# Side-chain replacements in a minibinder against archaeal prefoldin subunit alpha

The binder covers a surface of archaeal prefoldin subunit alpha formed by two helical stretches and a pair of strands joined by a short loop. Hydrophobic side chains lie there among charged ones, and the 93-residue minibinder meets them with its second and third helices. All complexes described here are computer models, and every binding outcome is a prediction drawn from them, not a measurement.

Target sequence: MVNASPEESVEKIQQKILALQTELEEIYIRLDAIRQEEGLLQRFESEYSLAKATLQGFKDIEANEEALIPIGGGVYIKARITDVSRVLVNIGAETFVEYDNSEALKKLDEALEKIQKRRQDLAELSRKLSKRAEEIRQELVKLGEAARKG

Starting binder: GYGAETAKATAMLESGEGPDDLPFFVSVTFELAKRMEVQSQVRIDELKADDSMDGGRKQALIKKYRQAKQDAKDFQKFAKALAKEHARRLAAQ

Predicted structure:
């Protein structure tokens, strides 16, 4: 007698099902983390693009020159910008540093390039994990059928 | 005193091997760590409330999320130290 008993075969199938369910849940955790990071990157890309365009506009004005500042809803206020050459930057963790305009623009360009690359990398990782998850789901269906027959 | 996270941040900046675009590194990764801390706690709470899951498996998943929560907290401390040390160095120029 070289074959496992029916009870031993069902037990092995059930052990594999539990292992695959664990892997699938870990993949979903990773996919959720990817989704969270992608959302943040999209927000930061939008915000940094606006900041870059705004700072580039300062090259065309002089200090204390009147400018129109949008505050939403099609409403603008008039303002005079006292310093068009330096900006305060939130570098994260509620920490602010002062950069001159050209250095801030350089850092924004570098950040936008890295954000774009990271978004591409996340999209590729998401595709790979989704493919593995689908393979696991198909194997779980097969194992569920085998467990019923045993 | 001088913490382990501040020591790591100082060493990174002094070695020149820190991130090229520090605002991006700290802003994005710090906000991600904050979200992951909160999300990990939400998942722990959901697992504790799930009466349909095998107890051994439930505890294994809770352990993973507790570790993820702690890792996110540790990274937030590191990111804070890195940002503050960078600001200090700029002010000293």
């Amino acid at each position: 007698m070289v074959n496992a008993s029916p009870e031993e075969s069902v037990e092995k199938i059930q052990q594999k099902i539990l292992a695959l369910q664990t892997e699938l849940e870990e993949i979903y955790i990773r996919l959720d983390a990817i989704r969270q990071e992608e959302g943040l990157l999209q927000r930061f890309e939008s915000e940094y693009s606006l900041a870059k365009a705004t700072l580039q506009g300062f090259k065309d004005i002089e200090a204390n020159e009147e400018a129109l500042i949008p505050i939403g809803g099609g409403v603008y206020i008039k303002a005079r910008i006292t310093d068009v050459s330096r900006v305060l930057v939130n570098i994260g963790a509620e920490t602010f540093v002062e950069y001159d305009n050209s250095e801030a623009l350089k850092k924004l360009d570098e950040a936008l390039e890295k954000i774009q690359k990271r978004r591409q990398d996340l999209a590729e990782l998401s595709r790979k994990l989704s493919k593995r998850a689908e393979e696991i789901r198909q194997e779980l269906v097969k194992l569920g059928e085998a467990a019923r027959k045993g | 005193g001088y913490g382990a996270e501040t020591a790591k941040a100082t060493a990174m900046l002094e070695s020149g091997e820190g991130p090229d675009d520090l605002p991006f590194f700290v802003s994005v990764t710090f906000e991600l760590a904050k979200r992951m801390e909160v999300q990990s706690q939400v998942r722990i709470d959901e697992l504790k409330a799930d009466d349909s899951m095998d107890g051994g498996r439930k505890q294994a998943l809770i352990k993973k999320y507790r570790q993820a929560k702690q890792d996110a907290k540790d990274f937030q401390k590191f990111a804070k130290a890195l940002a503050k040390e960078h600001a200090r160095r700029l002010a000293a120029q």

Each step makes one replacement in the baseline, the best design up to that point, and is judged against it.

## Step 1: phenylalanine 24 to methionine

Replacing phenylalanine 24 with methionine in the second helix is predicted to be harmful. The original ring rests against the target's Ala111, Lys114 and Ile115, whereas the variant cannot be placed reliably on the target. A flexible methionine may be a poor substitute for a broad, rigid ring on this largely nonpolar patch.

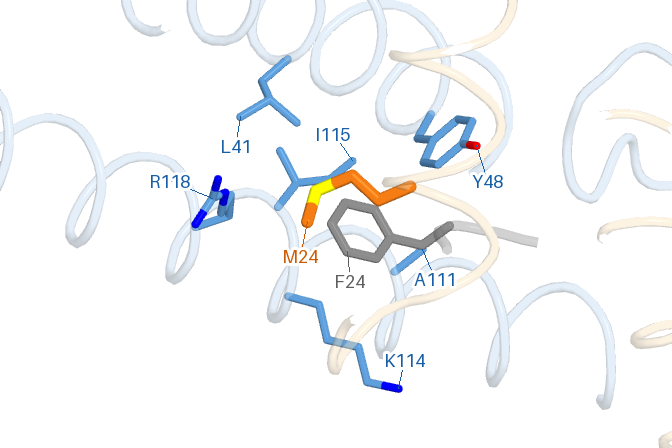
Phenylalanine 24 to methionine near Ala111, Lys114 and Ile115, with the old side chain in gray, the new one in orange and target residues in blue. Throughout, dashed lines are the polar contacts of just the one model drawn; only those that persist from model to model count as bonds in the text.

## Step 2: proline 23 to lysine

Changing proline 23 to lysine ranks far worse than the baseline. Pro23, in the second helix, lies against the target's Ile91 and Lys107. The lysine variant has no dependable modeled position, so its contacts are unknown, but repulsion from Lys107 is a plausible cause.

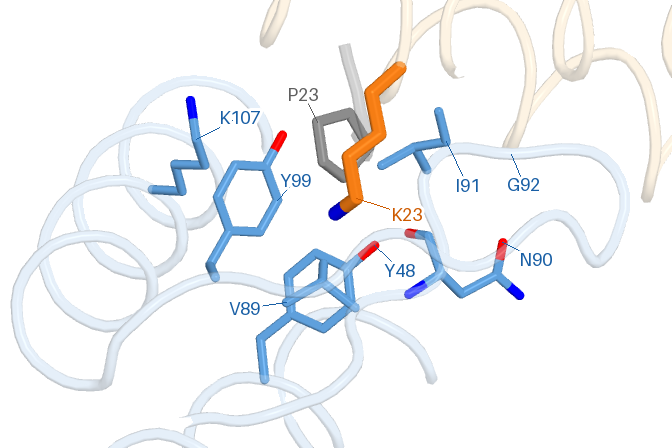
Proline 23 to lysine, shown with target residues including Ile91 and Lys107.

## Step 3: alanine 79 to leucine

The replacement of alanine 79 with leucine scores far above the baseline and is carried forward. Ala79, in the third helix, has no consistent target contact, and leucine only grazes the target's Ala93.

The larger changes occur in the second helix. Binder Val26 gains contact with Ala93, Val28 reaches Glu37, and Asp20 forms a backbone hydrogen bond with Lys114. Meanwhile, binder Asp21, Pro23 and Phe24 lose their packing against Lys114, Lys107 and Ala111, respectively. Leucine may therefore act indirectly, by adjusting how the binder's helices sit on the target.

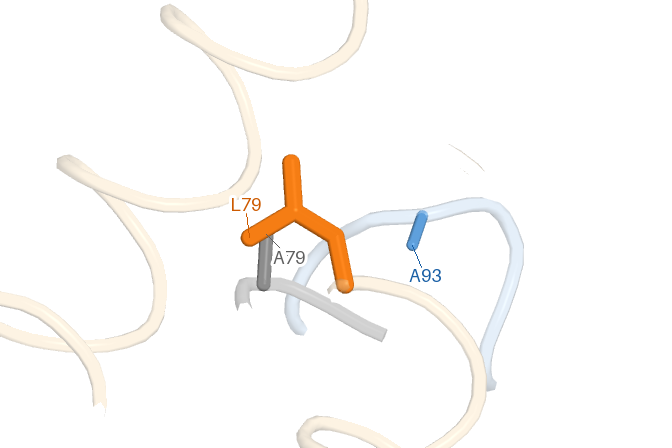
Alanine 79 to leucine beside the target's Ala93.

## Step 4: lysine 84 to glutamate

Exchanging lysine 84 for glutamate is predicted to be harmless but brings no advantage, and it is not kept. Both side chains only brush the target's Thr95 from the third helix, although binder Lys80 gains a hydrogen bond to that threonine. Charge seems to matter little at this peripheral position.

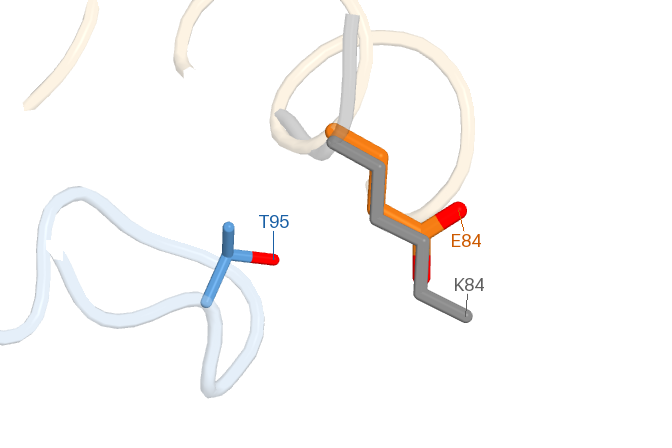
Lysine 84 to glutamate beside the target's Thr95.

## Step 5: leucine 32 to isoleucine

Converting leucine 32 to isoleucine ranks far worse. Either residue sits against the target's Glu37 and Leu40. Elsewhere in the second helix, Val28 loses Glu37, while Asp21 and Arg35 gain packing against the target's Lys114 and Leu40. These shifts do not clearly explain so large a penalty. Isoleucine branches closer to the backbone, which may disturb the helix or its fit.

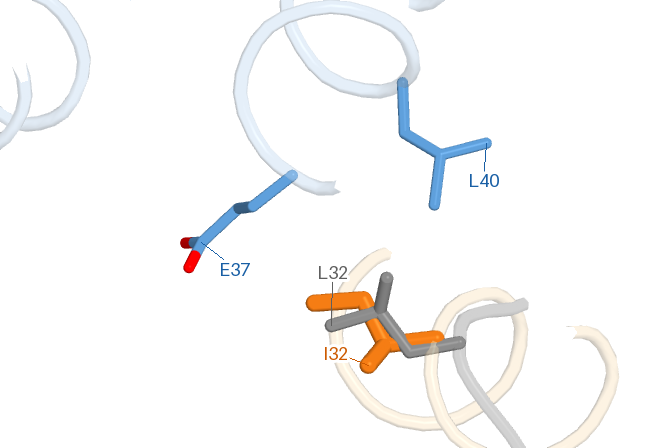
Leucine 32 to isoleucine with the target's Glu37 and Leu40.

## Step 6: serine 27 to tryptophan

Replacing serine 27 with tryptophan is predicted to be very harmful. The small serine lies against the target's Phe44, in the middle of the second helix's contact face. With tryptophan, no trustworthy arrangement of the complex emerges, probably because the bulky ring has too little room.

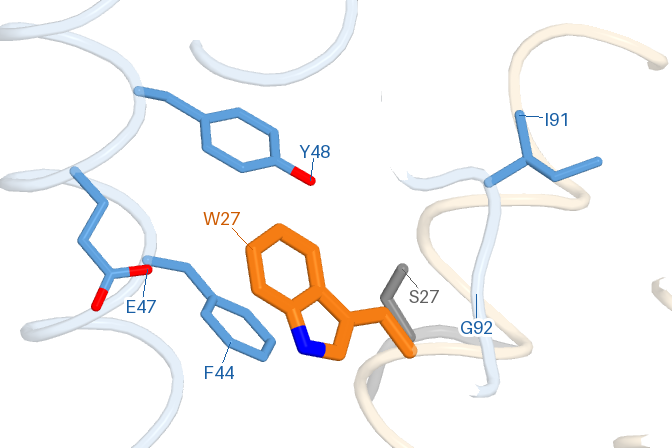
Serine 27 to tryptophan among target residues including Phe44, Tyr48 and Gly92.

## Step 7: valine 38 to alanine

The change from valine 38 to alanine scores level with the baseline, and valine stays. Neither side chain makes lasting contact with the target from this part of the second helix, so shortening it appears to remove nothing the interface uses.

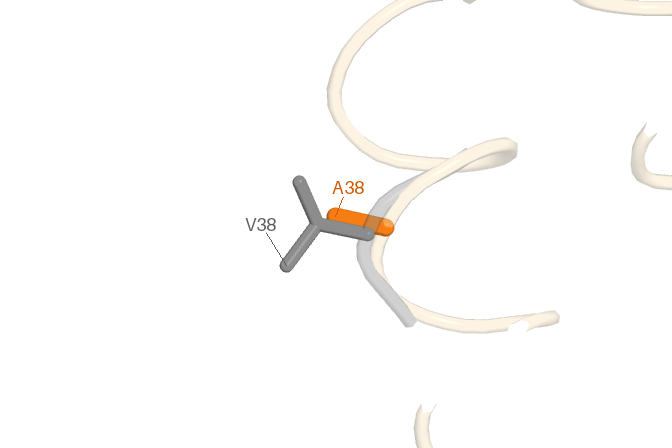
Valine 38 to alanine, with no target residue near enough to be drawn.

## Step 8: leucine 90 to phenylalanine

Changing leucine 90 to phenylalanine scores far below the baseline. Leu90, near the end of the third helix, lightly touches the target's Ile91, Val97 and Tyr99. The ring presses more fully against Val97 and Tyr99, but binder Val26 loses Ala93 and Val28 loses Glu37, contacts that arrived with Leu79. Extra bulk at this edge may tilt the binder out of its favorable position.

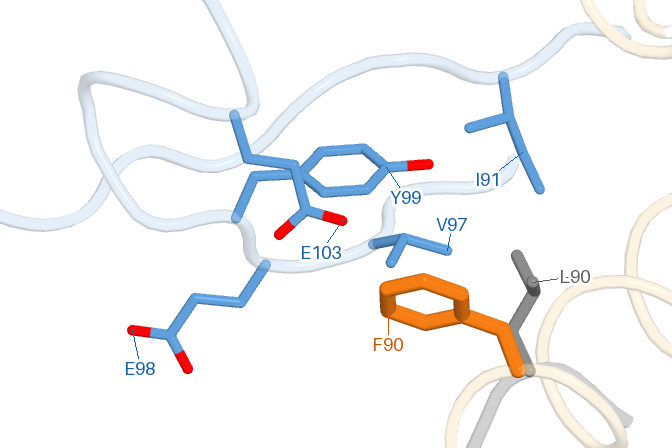
Leucine 90 to phenylalanine near the target's Ile91, Val97 and Tyr99.

## Step 9: alanine 83 to valine

The design with alanine 83 changed to valine ranks worse. From the third helix, alanine contacts the target's Thr95. Valine adds Ile91 and Gly92, while binder His86 loses its contact with Ile91. The broader contact brings no benefit, perhaps because a side chain branched near the backbone fits awkwardly between the helix and the target.

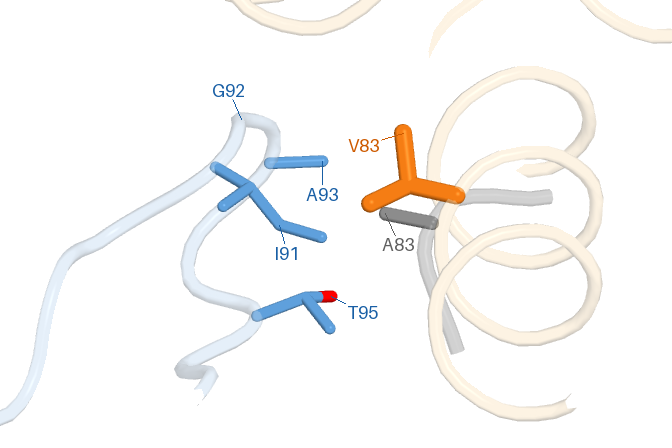
Alanine 83 to valine with the target's Ile91, Gly92, Ala93 and Thr95.

## Step 10: aspartate 20 to serine

Replacing aspartate 20 with serine is predicted to be harmless, with no gain, and the baseline stands. Serine removes a negative charge near the target's Glu110 and preserves the backbone hydrogen bond with Lys114. Repulsion at this end of the second helix appears to cost little.

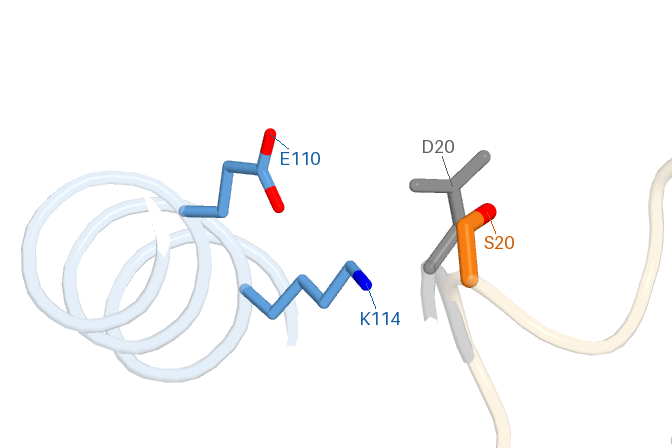
Aspartate 20 to serine near the target's Glu110 and Lys114.

## Step 11: alanine 83 to methionine

Changing alanine 83 to methionine is predicted to be helpful, and the variant becomes the baseline. Methionine keeps alanine's contact with the target's Thr95 and extends to Ile91 and Ala93. Binder His86 loses Ile91, just as it does with valine, so that loss cannot explain the opposite outcomes. Shape is the likelier reason: an unbranched, flexible chain can follow the target's strands and loop without crowding its own helix.

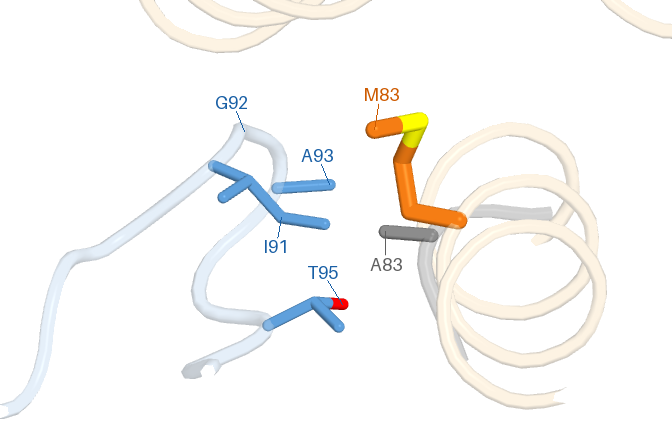
Alanine 83 to methionine with the target's Ile91, Gly92, Ala93 and Thr95.

## Step 12: proline 23 to glutamate

The replacement of proline 23 with glutamate ranks better and joins Leu79 and Met83 in the baseline. Glutamate retains proline's packing against the target's Ile91 and adds a salt bridge to Lys107. Binder Met83 also reaches Gly92, while Arg35 comes near the like charge of the target's Arg43. Since lysine at position 23 fares much worse on the starting design, the gain probably comes from complementing Lys107 more than from removing proline.

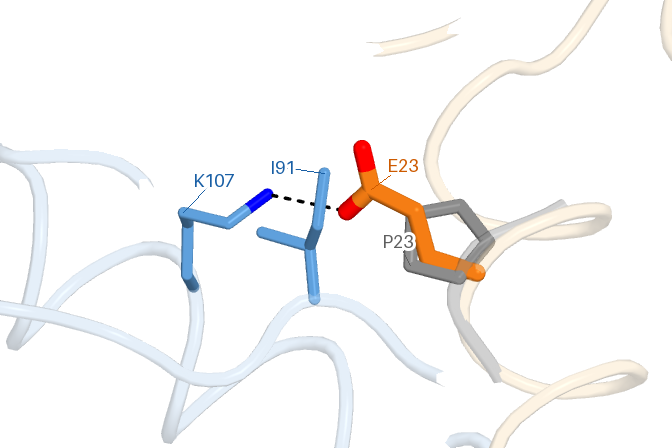
Proline 23 to glutamate with the target's Ile91 and Lys107.

## Step 13: glutamate 31 to aspartate

Shortening glutamate 31 to aspartate ranks about even with the baseline and is not adopted. Both acids lie against the target's Leu40 and Phe44, which suggests that this contact from the second helix does not need glutamate's full reach.

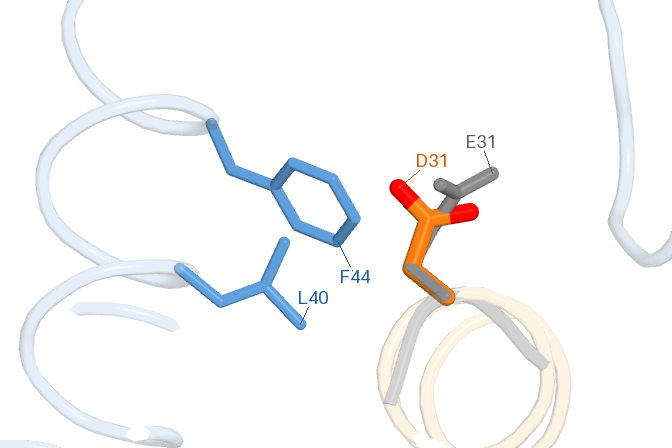
Glutamate 31 to aspartate with the target's Leu40 and Phe44.

## Step 14: phenylalanine 30 to leucine

Exchanging phenylalanine 30 for leucine scores below the baseline. The ring covers Ala93 and Glu94 in the target's loop, whereas leucine reaches only Ala93. Binder Val26 also loses Ala93, and the salt bridges from binder Lys34 and Lys80 to Glu94 disappear. The ring may hold the loop where these neighbors can engage it.

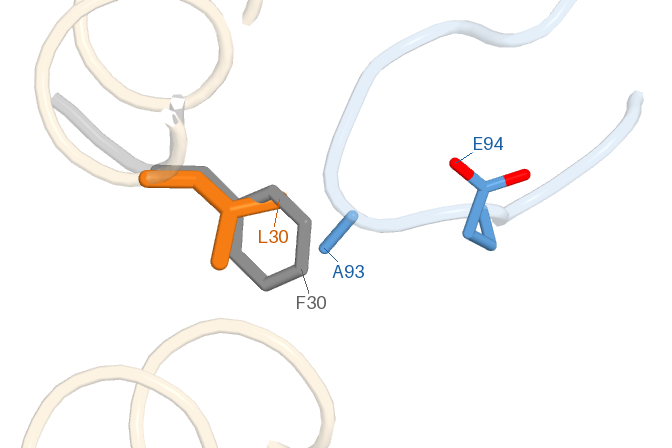
Phenylalanine 30 to leucine with the target's Ala93 and Glu94.

## Step 15: arginine 35 to leucine

Replacing arginine 35 with leucine is predicted to be harmless but no better, so arginine remains. In the second helix, Arg35 donates a hydrogen bond to the backbone of the target's Gln36 but lies near the positive Arg43. Leucine makes only a glancing contact with Gln36, and binder Glu31 gains a salt bridge to Arg43. The more favorable charges may simply offset the lost hydrogen bond.

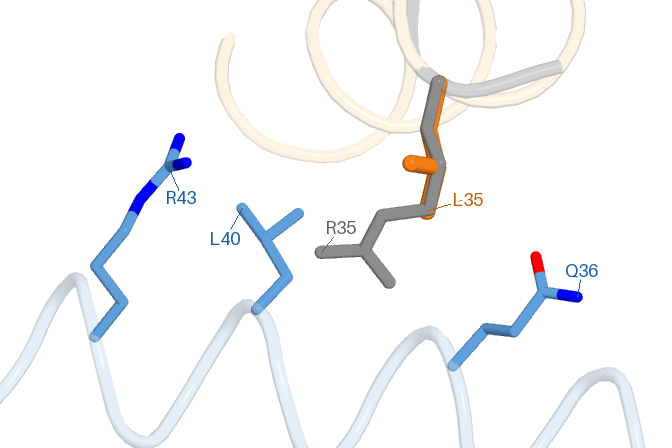
Arginine 35 to leucine near the target's Gln36, Leu40 and Arg43.

## Step 16: arginine 35 to histidine

Changing arginine 35 to histidine scores about the same as the baseline and is not retained. Like leucine, histidine skims the target's Gln36, giving up both the hydrogen bond and the like-charge encounter with Arg43. Similar results for such different side chains suggest a tolerant position.

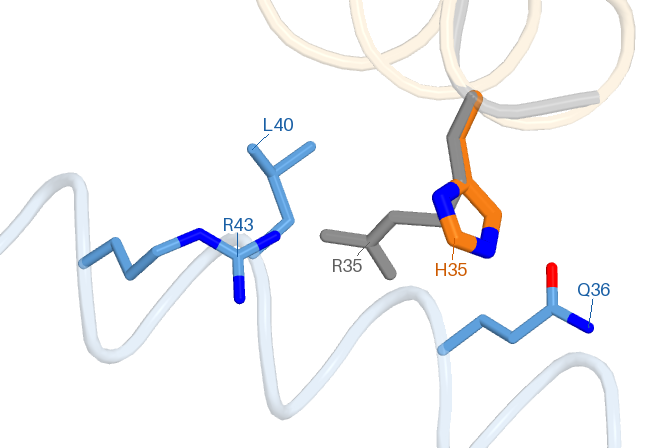
Arginine 35 to histidine near the target's Gln36, Leu40 and Arg43.

## Step 17: leucine 79 to phenylalanine

The variant with leucine 79 changed to phenylalanine ranks alongside the baseline, and leucine is kept. Each makes only faint contact with the target's Ala93. Given the much poorer result with alanine, this position seems to benefit from hydrophobic bulk without requiring one exact shape.

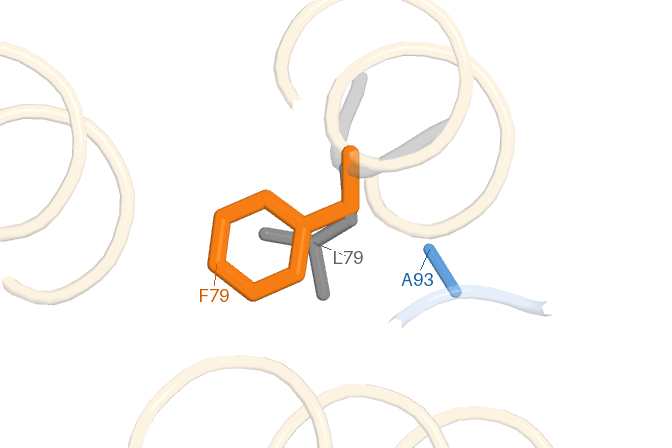
Leucine 79 to phenylalanine beside the target's Ala93.

## Step 18: lysine 80 to arginine

Converting lysine 80 to arginine is predicted to be harmless, without improvement, and lysine stays. Both form a salt bridge from the third helix to the target's Glu94, so either positive group appears to serve.

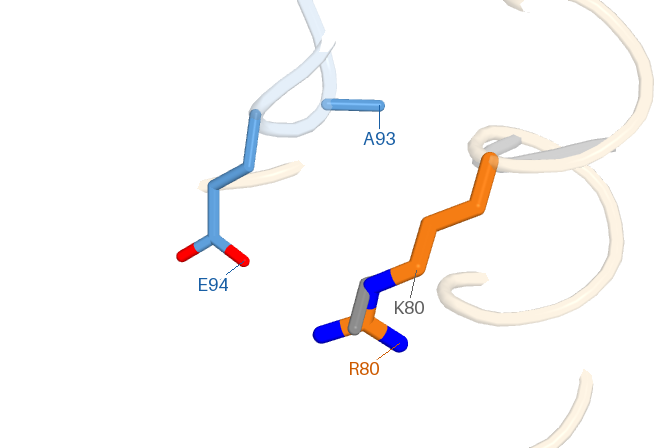
Lysine 80 to arginine with the target's Ala93 and Glu94.

## The resulting design

The best design is the baseline from step 12, combining alanine 79 to leucine, alanine 83 to methionine and proline 23 to glutamate. It ranks far better than the starting binder, and its interface is predicted with confidence.

Final binder: GYGAETAKATAMLESGEGPDDLEFFVSVTFELAKRMEVQSQVRIDELKADDSMDGGRKQALIKKYRQAKQDAKDFQKFLKALMKEHARRLAAQ

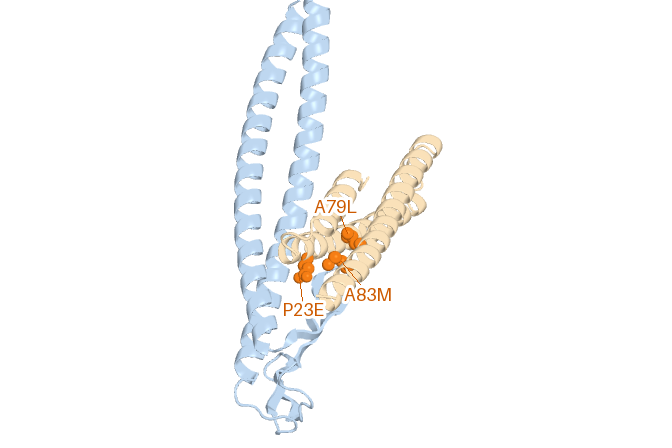
The whole final complex, with the target in pale blue, the binder in pale orange and the side chains that differ from the start as orange spheres.

## What the predictions favor on this target

The binder's second helix carries most of the modeled interface. The predictions favor aromatic rings at binder position 24, against the target's Leu41, Lys114, Ile115 and Arg118, and at position 30, over Ala93 and Glu94. They also favor the small Ser27 against the target's Phe44 and Leu32 against Gln36, Glu37 and Leu40, with binder Val26 and Val28 filling in between. In the third helix, they favor flexible methionine at 83, along the target's Ile91 to Thr95, and a large hydrophobic residue at 79, despite its slight direct contact.

Among charges, the clearest preference is for glutamate at binder position 23, opposite the target's Lys107. Binder Lys34 and Lys80 complement Glu94, while positions 20, 31, 35, 38 and 84 tolerate the replacements tried.

The predictions argue against positive charge at 23, smaller nonaromatic residues at 24 and 30, large rings at 27 and 90, and branching near the backbone at 32 and 83. Added contact appears useful only when the rest of the binder stays well seated.